The target is a response regulator receiver protein from Methanomicrobiaceae: MALILIVDDSQFQRTTISSILKKSGHEVIPAKGGVEGIELAIEKKPDLIILDLLMPEFDGFEVLKELKRKSVDIPVLIASADIQDTSHDLCMELGAADFINKPINHDKLTTAINRILGSRD

The starting binder is a nanobody, numbered sequentially along its chain: QVQLQESGGGLVQAGGSLRLSCAVSGITFSKSDLYWYRQAPGKQRELVAIIASKSATRYADSAKGRFTISRDNTKNTVYLQMDNLKPEDTAVYYCNALDGPDDYWGQGTQVTVSS

The two are predicted to dock like this:
């Protein structure tokens, strides 16, 4: 069981991902955008952040930068519809724990989460 | 003692090109992520381009296809090649380096594109 923050501007995506996580026994905090996501990350101190890249005004790359600036030591799983290899490599270089492509399914999400949280001290 | 010094700005006619440089000292440049931002009068500062420590890049939609970010770790310098400039590219351009949690900014260089 983990507390997981979902940062995605799409209500459909937040609902879909939340349903999968709750069925897997996790608690979920939704955020509609990057600014709210950063605030909730600091306030609630989740075990994992699931972050969309393609958000208006304050995108996922800017969220990664800001989390590093604020020394937020919470693993970030990127979930994005952007299939370009440069986005994957950039996210990993900017400190993401892993990257998965949308559409999200149960197996993709569960596998990534277990690997990230299973490697914690 | 961290210094970021931009150069290469100036006045150029629409359709022209400029190459901005940012010399960086006082940090481990090869492990830093580098950014170019710009701020037009009366507007919010906006991200233009990113080049990460292992050279992965990304561009804002407004810059894609016209601007190229690059880095030279032997000279501790990040570049922004700006081609096919438009009047809407007129702004102060800022170099930004993120070294771990530490966020460093240059003083900016003015780019003015006349029609």
């Amino acid at each position: 069981m983990a507390l997981i923050l979902i940062v995605d501007d799409s209500q459909f995506q937040r609902t879909t991902i939340s349903s999968i996580l709750k069925k897997s026994g996790h608690e979920v905090i939704p955020a509609k955008g990057g600014v709210e996501g950063i605030e909730l990350a600091i306030e609630k101190k989740p075990d994992l952040i699931i972050l969309d890249l393609l958000m208006p005004e304050f995108d996922g790359f800017e969220v990664l930068k800001e989390l590093k600036r604020k020394s937020v030591d919470i693993p970030v799983l990127i979930a994005s519809a952007d299939i370009q290899d440069t986005s994957h490599d950039l996210c990993m270089e900017l400190g993401a724990a892993d990257f998965i492509n949308k559409p999200i399914n149960h197996d993709k999400l569960t596998t990534a989460i277990n690997r990230i949280l299973g490697s914690r001290d | 003692q961290v210094q970021l010094q931009e150069s290469g700005g100036g006045l150029v006619q629409a359709g022209g090109s400029l190459r901005l440089s940012c010399a960086v000292s006082g940090i481990t440049f090869s492990k830093s992520d580098l950014y170019w931002y710009r701020q037009a009068p009366g507007k919010q500062r906006e991200l233009v381009a990113i080049i990460a420590s292992k050279s992965a890049t990304r561009y804002a939609d407004s810059a894609k296809g016209r601007f190229t970010i690059s880095r030279d770790n032997t000279k501790n310098t990040v570049y922004l090649q700006m081609d096919n400039l438009k009047p809407e590219d007129t702004a102060v351009y800022y170099c930004n380096a993120l070294d771990g949690p530490d966020d460093y900014w240059g003083q900016g260089t003015q780019v003015t594109v006349s029609s």

Nothing here is measured in a lab; every structure and every outcome is a computer prediction.

Q: Is L98→R, in the binder's CDR3, a gain, a loss or neutral for binding?

A: A large predicted loss. L98 lies against K65, K68 and R69 on a target helix, where leucine can touch the hydrocarbon stems of these long side chains. Arginine brings a positive charge into an already positive patch, so repulsion is a likely reason that the variant finds no reliable placement.

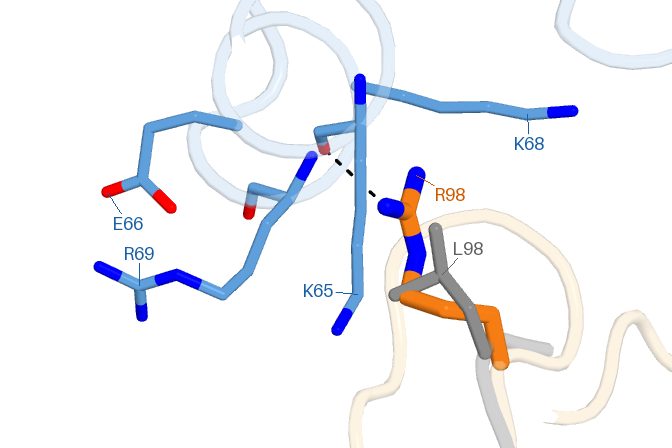
L98→R near target K65, E66, K68 and R69, with the old side chain gray, the new one orange and the target's residues blue. In every panel, a dashed line is a polar contact in that particular model; only those that persist from model to model count as bonds in the text.

Q: Is the interaction with the target likely to be reinforced by D103→I?

A: No, it is predicted to be badly undermined. D103, also in CDR3, rests against the target's R69. Isoleucine could offer packing but has no negative charge to complement that arginine, and the modelled complex becomes uncertain.

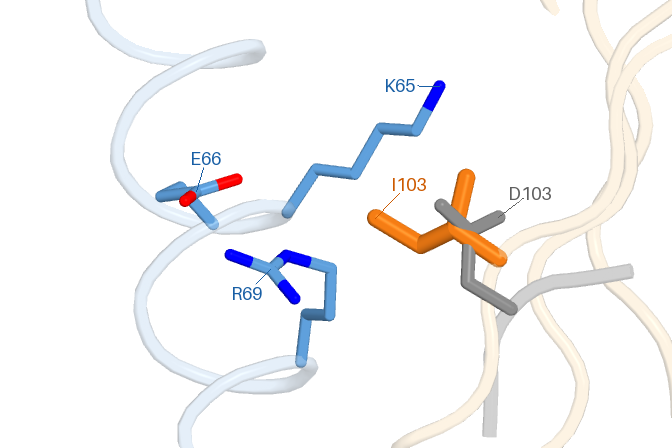
D103→I, shown with target K65, E66 and R69.

Q: Would Y35→L strengthen how the binder grips the target?

A: No, the predicted grip weakens sharply. Y35 in CDR1 lays its ring against the target's K65. Leucine is shorter and lacks both the flat aromatic face and the hydroxyl, so it may support that lysine poorly. No dependable pose emerges.

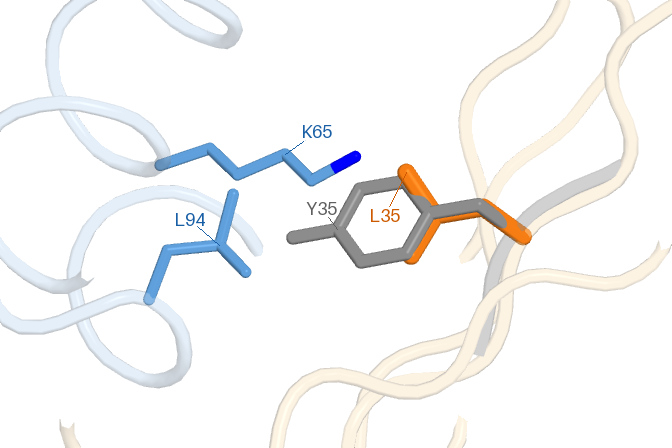
Y35→L laid onto the earlier design's pose, with target K65 and L94.

Q: Suppose someone swaps in S53→N/L98→D/P101→Q. Is that an upgrade for binding?

A: No, a steep predicted downgrade, with no clear docking. S53 in CDR2 only grazes the target's E93, while L98 lies on the positive patch and P101 touches R69. Aspartate might seem suited to that patch, but it gives up leucine's nonpolar surface, and replacing proline may loosen CDR3. This round cannot separate the three effects.

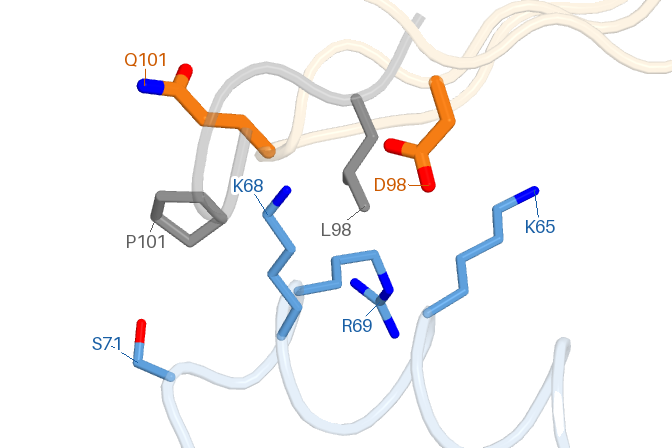
L98→D/P101→Q, shown with target K65, K68, R69 and S71.

Q: How would you label D103→R for binding: gain, loss or neutral?

A: Loss, and a large one in the prediction. The edit reverses the charge beside the target's R69, and the binder no longer settles convincingly. Since uncharged isoleucine also fares badly here, losing the aspartate may matter as much as any added repulsion.

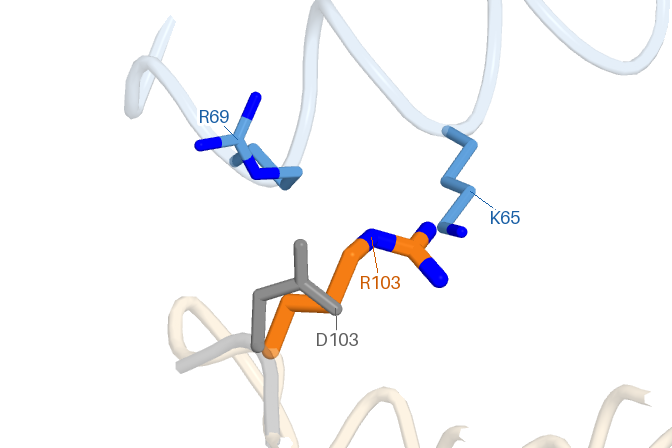
D103→R laid onto the earlier design's pose, with target K65 and R69.

Q: Is G100→P/P101→A/D103→K likely to reinforce the interaction?

A: No, it is expected to undermine it severely, and the pose is uncertain. G100 skims the target's K68, while P101 and D103 both meet R69. Moving the proline could reshape CDR3, and lysine puts like charges together. The result fits the other edits at 103, though no single change can be blamed.

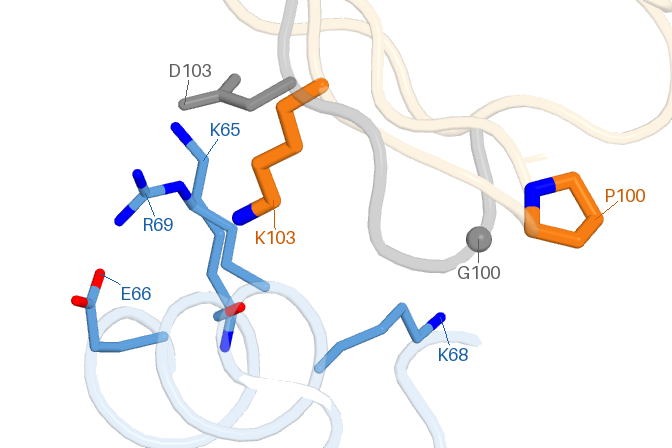
G100→P/D103→K laid onto the earlier design's pose, with target K65, E66, K68 and R69.

Q: Would S55→N tighten the binder's hold?

A: No, predicted binding stays roughly where it was. Serine at this CDR2 position only brushes the target's E93, and asparagine does the same. Exchanging small polar residues at the margin seems to matter little, and the starting design remains the running best.

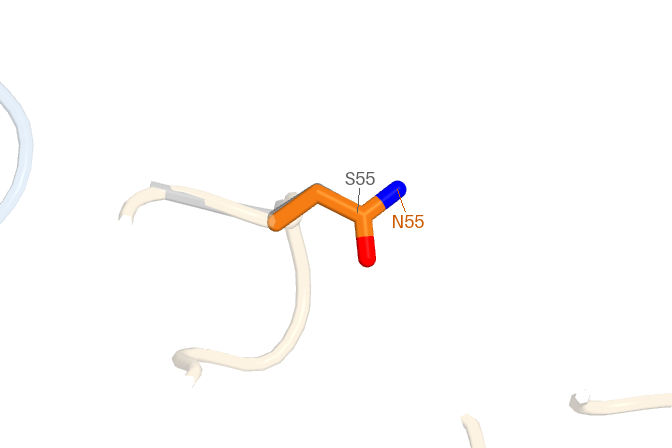
S55→N, with no target residue close enough to be drawn.

Q: Suppose the swap is K54→Y/S55→N. Would that be an upgrade?

A: No, a major predicted downgrade, without a trustworthy pose. The binder's K54 lies against the target's E93 and hydrogen-bonds to it through a backbone contact. Because S55→N alone is neutral, suspicion falls on the tyrosine, which removes a positive charge near the glutamate and adds a bulky ring.

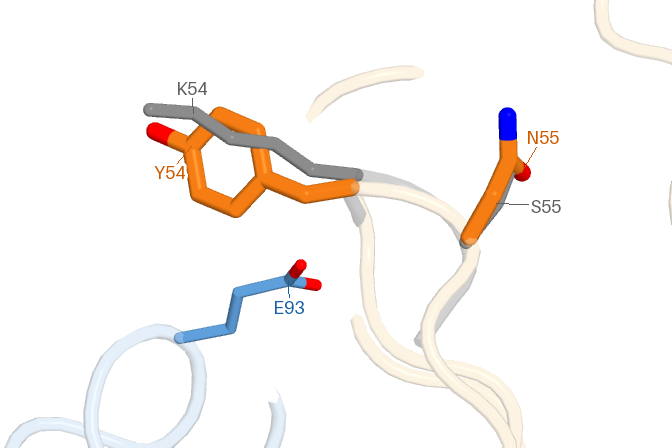
K54→Y/S55→N laid onto the earlier design's pose, with target E93.

Q: Does Y35→H count as a gain, a loss or neutral?

A: A heavy predicted loss, again without a settled complex. Histidine keeps an aromatic ring where Y35 meets the target's K65, but that ring is smaller and more polar. Taken with the leucine result, this suggests that tyrosine's reach and broad face both matter.

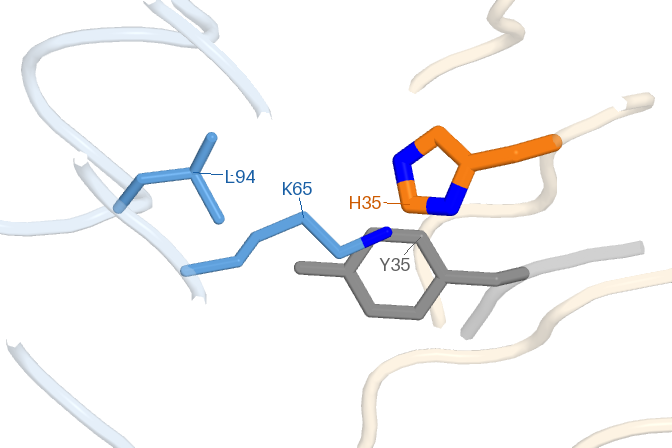
Y35→H, shown with target K65 and L94.

Q: Is the interaction likely to be reinforced by Y35→D/N96→M?

A: No, the prediction has it greatly undermined, with no credible placement. Both binder residues serve the target's K65: Y35 by packing, and N96 in CDR3 by a hydrogen bond. Aspartate offers an opposite charge but no ring, and methionine cannot replace asparagine's polar contact. Other edits at 35 are damaging alone, so the cost of N96→M remains unknown.

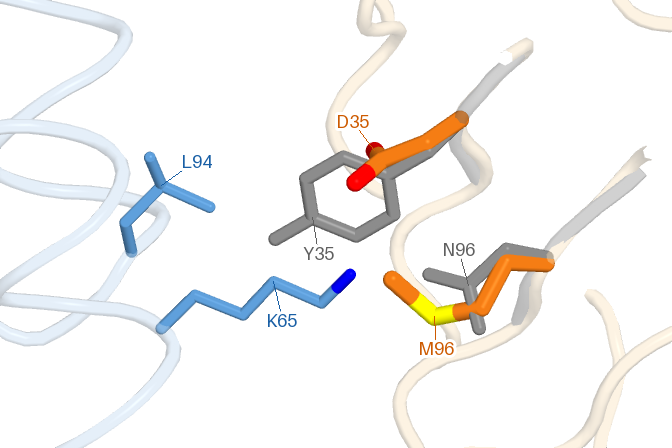
Y35→D/N96→M laid onto the earlier design's pose, with target K65 and L94.

Q: Would S53→R/A56→F/L98→W strengthen the grip?

A: No, the modelled grip is far weaker and the docking unresolved. In CDR2, S53 sits near the target's E93, and A56 fits against D89 and L90 on the same helix. L98 faces the positive patch. Every replacement is much larger, so crowding is plausible, though its location is unclear.

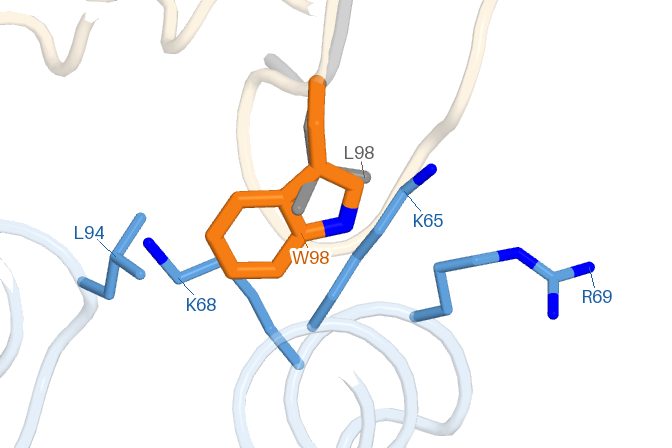
L98→W laid onto the earlier design's pose, with target K65, K68, R69 and L94.

Q: Suppose someone makes D33→I/R58→Y/L98→F. Is binding upgraded?

A: Yes, a predicted upgrade, and all three edits enter the running best. In CDR1, D33 has a salt bridge to the target's K68 and touches L94; isoleucine gives up the bridge and packs against E93 and L94. In CDR2, tyrosine at 58 keeps arginine's packing on target F61 and L90, loses its salt bridge to D82 and hydrogen bond to S87, and adds contact with Q84. F98 keeps leucine's contacts with K65, K68 and R69 and also reaches L94.

Neighbouring contacts shift too. The binder's S53 now hydrogen-bonds to target E93, through backbone and side chain, as A52 and K54 lose their hold on it, and A56 picks up T86. Better nonpolar coverage around L94 may outweigh the lost salt bridges, but the credit belongs to the edits together.

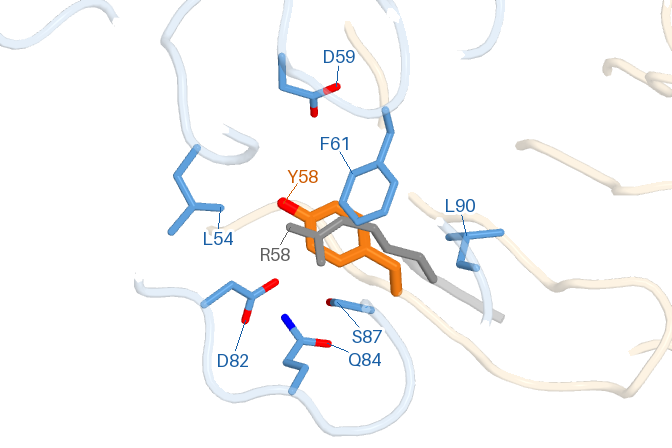
R58→Y, shown with target L54, D59, F61, D82, Q84, S87 and L90.

Q: On this new running best, is D99→R a gain, a loss or neutral?

A: A predicted gain, and it is carried forward. Neither aspartate nor arginine at this CDR3 position touches the target consistently, so the contacts do not explain the result. An effect on the loop's shape is possible, but that is a guess.

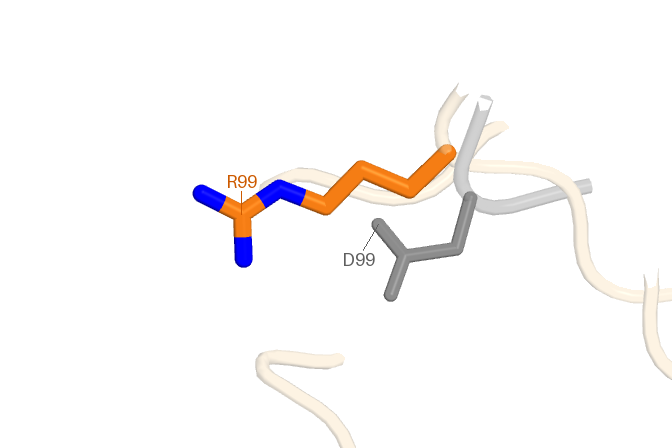
D99→R, with no target residue near enough to be drawn.

Q: Is A52→G likely to reinforce the interaction?

A: Yes, it is predicted to be reinforced, and G52 joins the running best. Alanine and glycine alike make only glancing contact with the target's L90 and E93, and the binder's Y58 actually loses its packing on L90. No new contact accounts for the gain. Removing the methyl group may give CDR2 room or flexibility to settle against the helix.

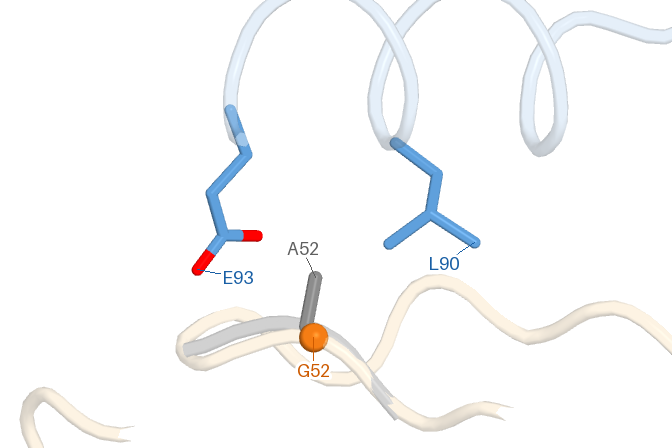
A52→G, shown with target L90 and E93.

Q: Would S55→G/Y58→H strengthen the binder's grip?

A: Yes, it strengthens predicted binding, and both edits are kept. Position 55 has no lasting target contact before or after. At 58, histidine preserves tyrosine's packing on the target's F61 and adds a hydrogen bond to D59, in a nearby target loop. A compact ring that can donate a hydrogen bond suits this pairing of aromatic and acidic residues, although the glycine may contribute too.

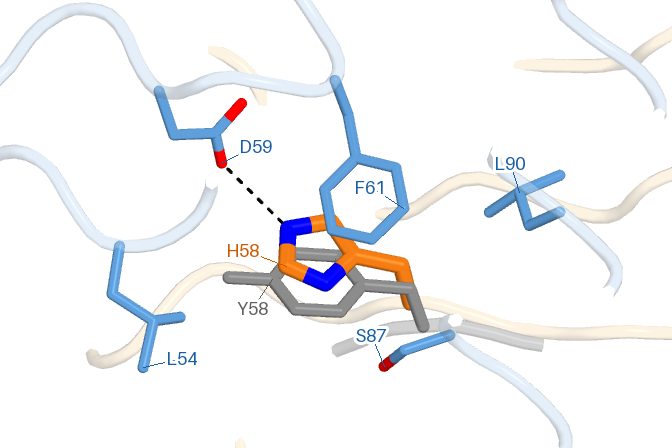
Y58→H, shown with target L54, D59, F61, S87 and L90.

Q: Suppose F98→W goes in next. Would that be an upgrade?

A: No, a predicted downgrade, so F98 stays. Tryptophan still lies against the target's K65, K68 and R69, but it loses phenylalanine's contact with L94, and the binder's P101 comes away from R69. The larger ring seems to fit less well and to disturb the neighbouring part of CDR3.

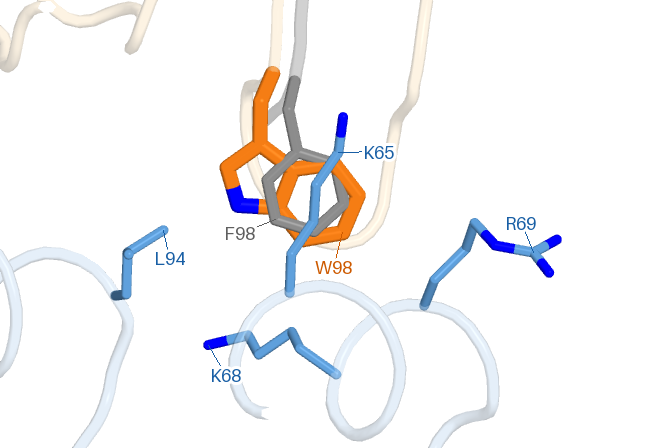
F98→W, shown with target K65, K68, R69 and L94.

Q: What label does G52→K get: gain, loss or neutral?

A: A large predicted loss, with no convincing pose. G52 lies just off the target's L90 and E93. Lysine could in principle pair with the glutamate, but the preference for glycine over alanine suggests there is little room for a long, charged side chain.

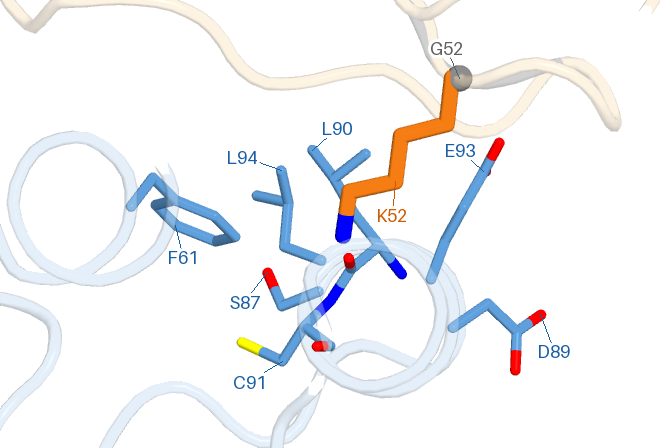
G52→K laid onto the earlier design's pose, with target F61, S87, D89, L90, C91, E93 and L94.

The overall best carries D33→I/A52→G/S55→G/R58→H/L98→F/D99→R. It is predicted to bind far better than the starting design, with a confidently modelled interface: QVQLQESGGGLVQAGGSLRLSCAVSGITFSKSILYWYRQAPGKQRELVAIIGSKGATHYADSAKGRFTISRDNTKNTVYLQMDNLKPEDTAVYYCNAFRGPDDYWGQGTQVTVSS

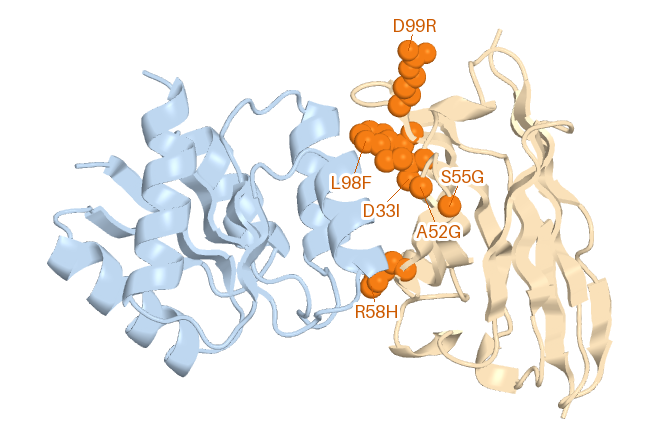
The whole final complex, with the target pale blue, the binder pale orange and the side chains that differ from the start as orange spheres.

So what does this target want from a binder? The predictions favor surrounding its K65 with packing and polar partners: the binder's Y35 lies against it, framework Y37 and CDR3's N96 hydrogen-bond to it, and D103 forms a salt bridge with it in the final design. D103 and P101 also rest on target R69, and framework L47 on target E62. At binder position 98, they favor a nonpolar ring of phenylalanine's size, spanning the positive patch and the target's L94, with I33 covering L94 as well.

Along the binder's CDR2, the predictions favor small residues against the target helix: glycine at 52, serine at 53 to hydrogen-bond with E93, and alanine at 56 against T86 and L90. The binder's I50 covers the target's nonpolar F61 and L90, while H58 links F61 and D59. R99 and G55 belong to the favored design without any steady contact to explain them.

The predictions argue against smaller replacements for Y35, giving up the acid at 103, arginine or tryptophan at 98, lysine at 52, and probably tyrosine at 54. Opposite charge alone appears to be a poor guide here, since the favored side chains must also fit the space and cover the target's nonpolar surface.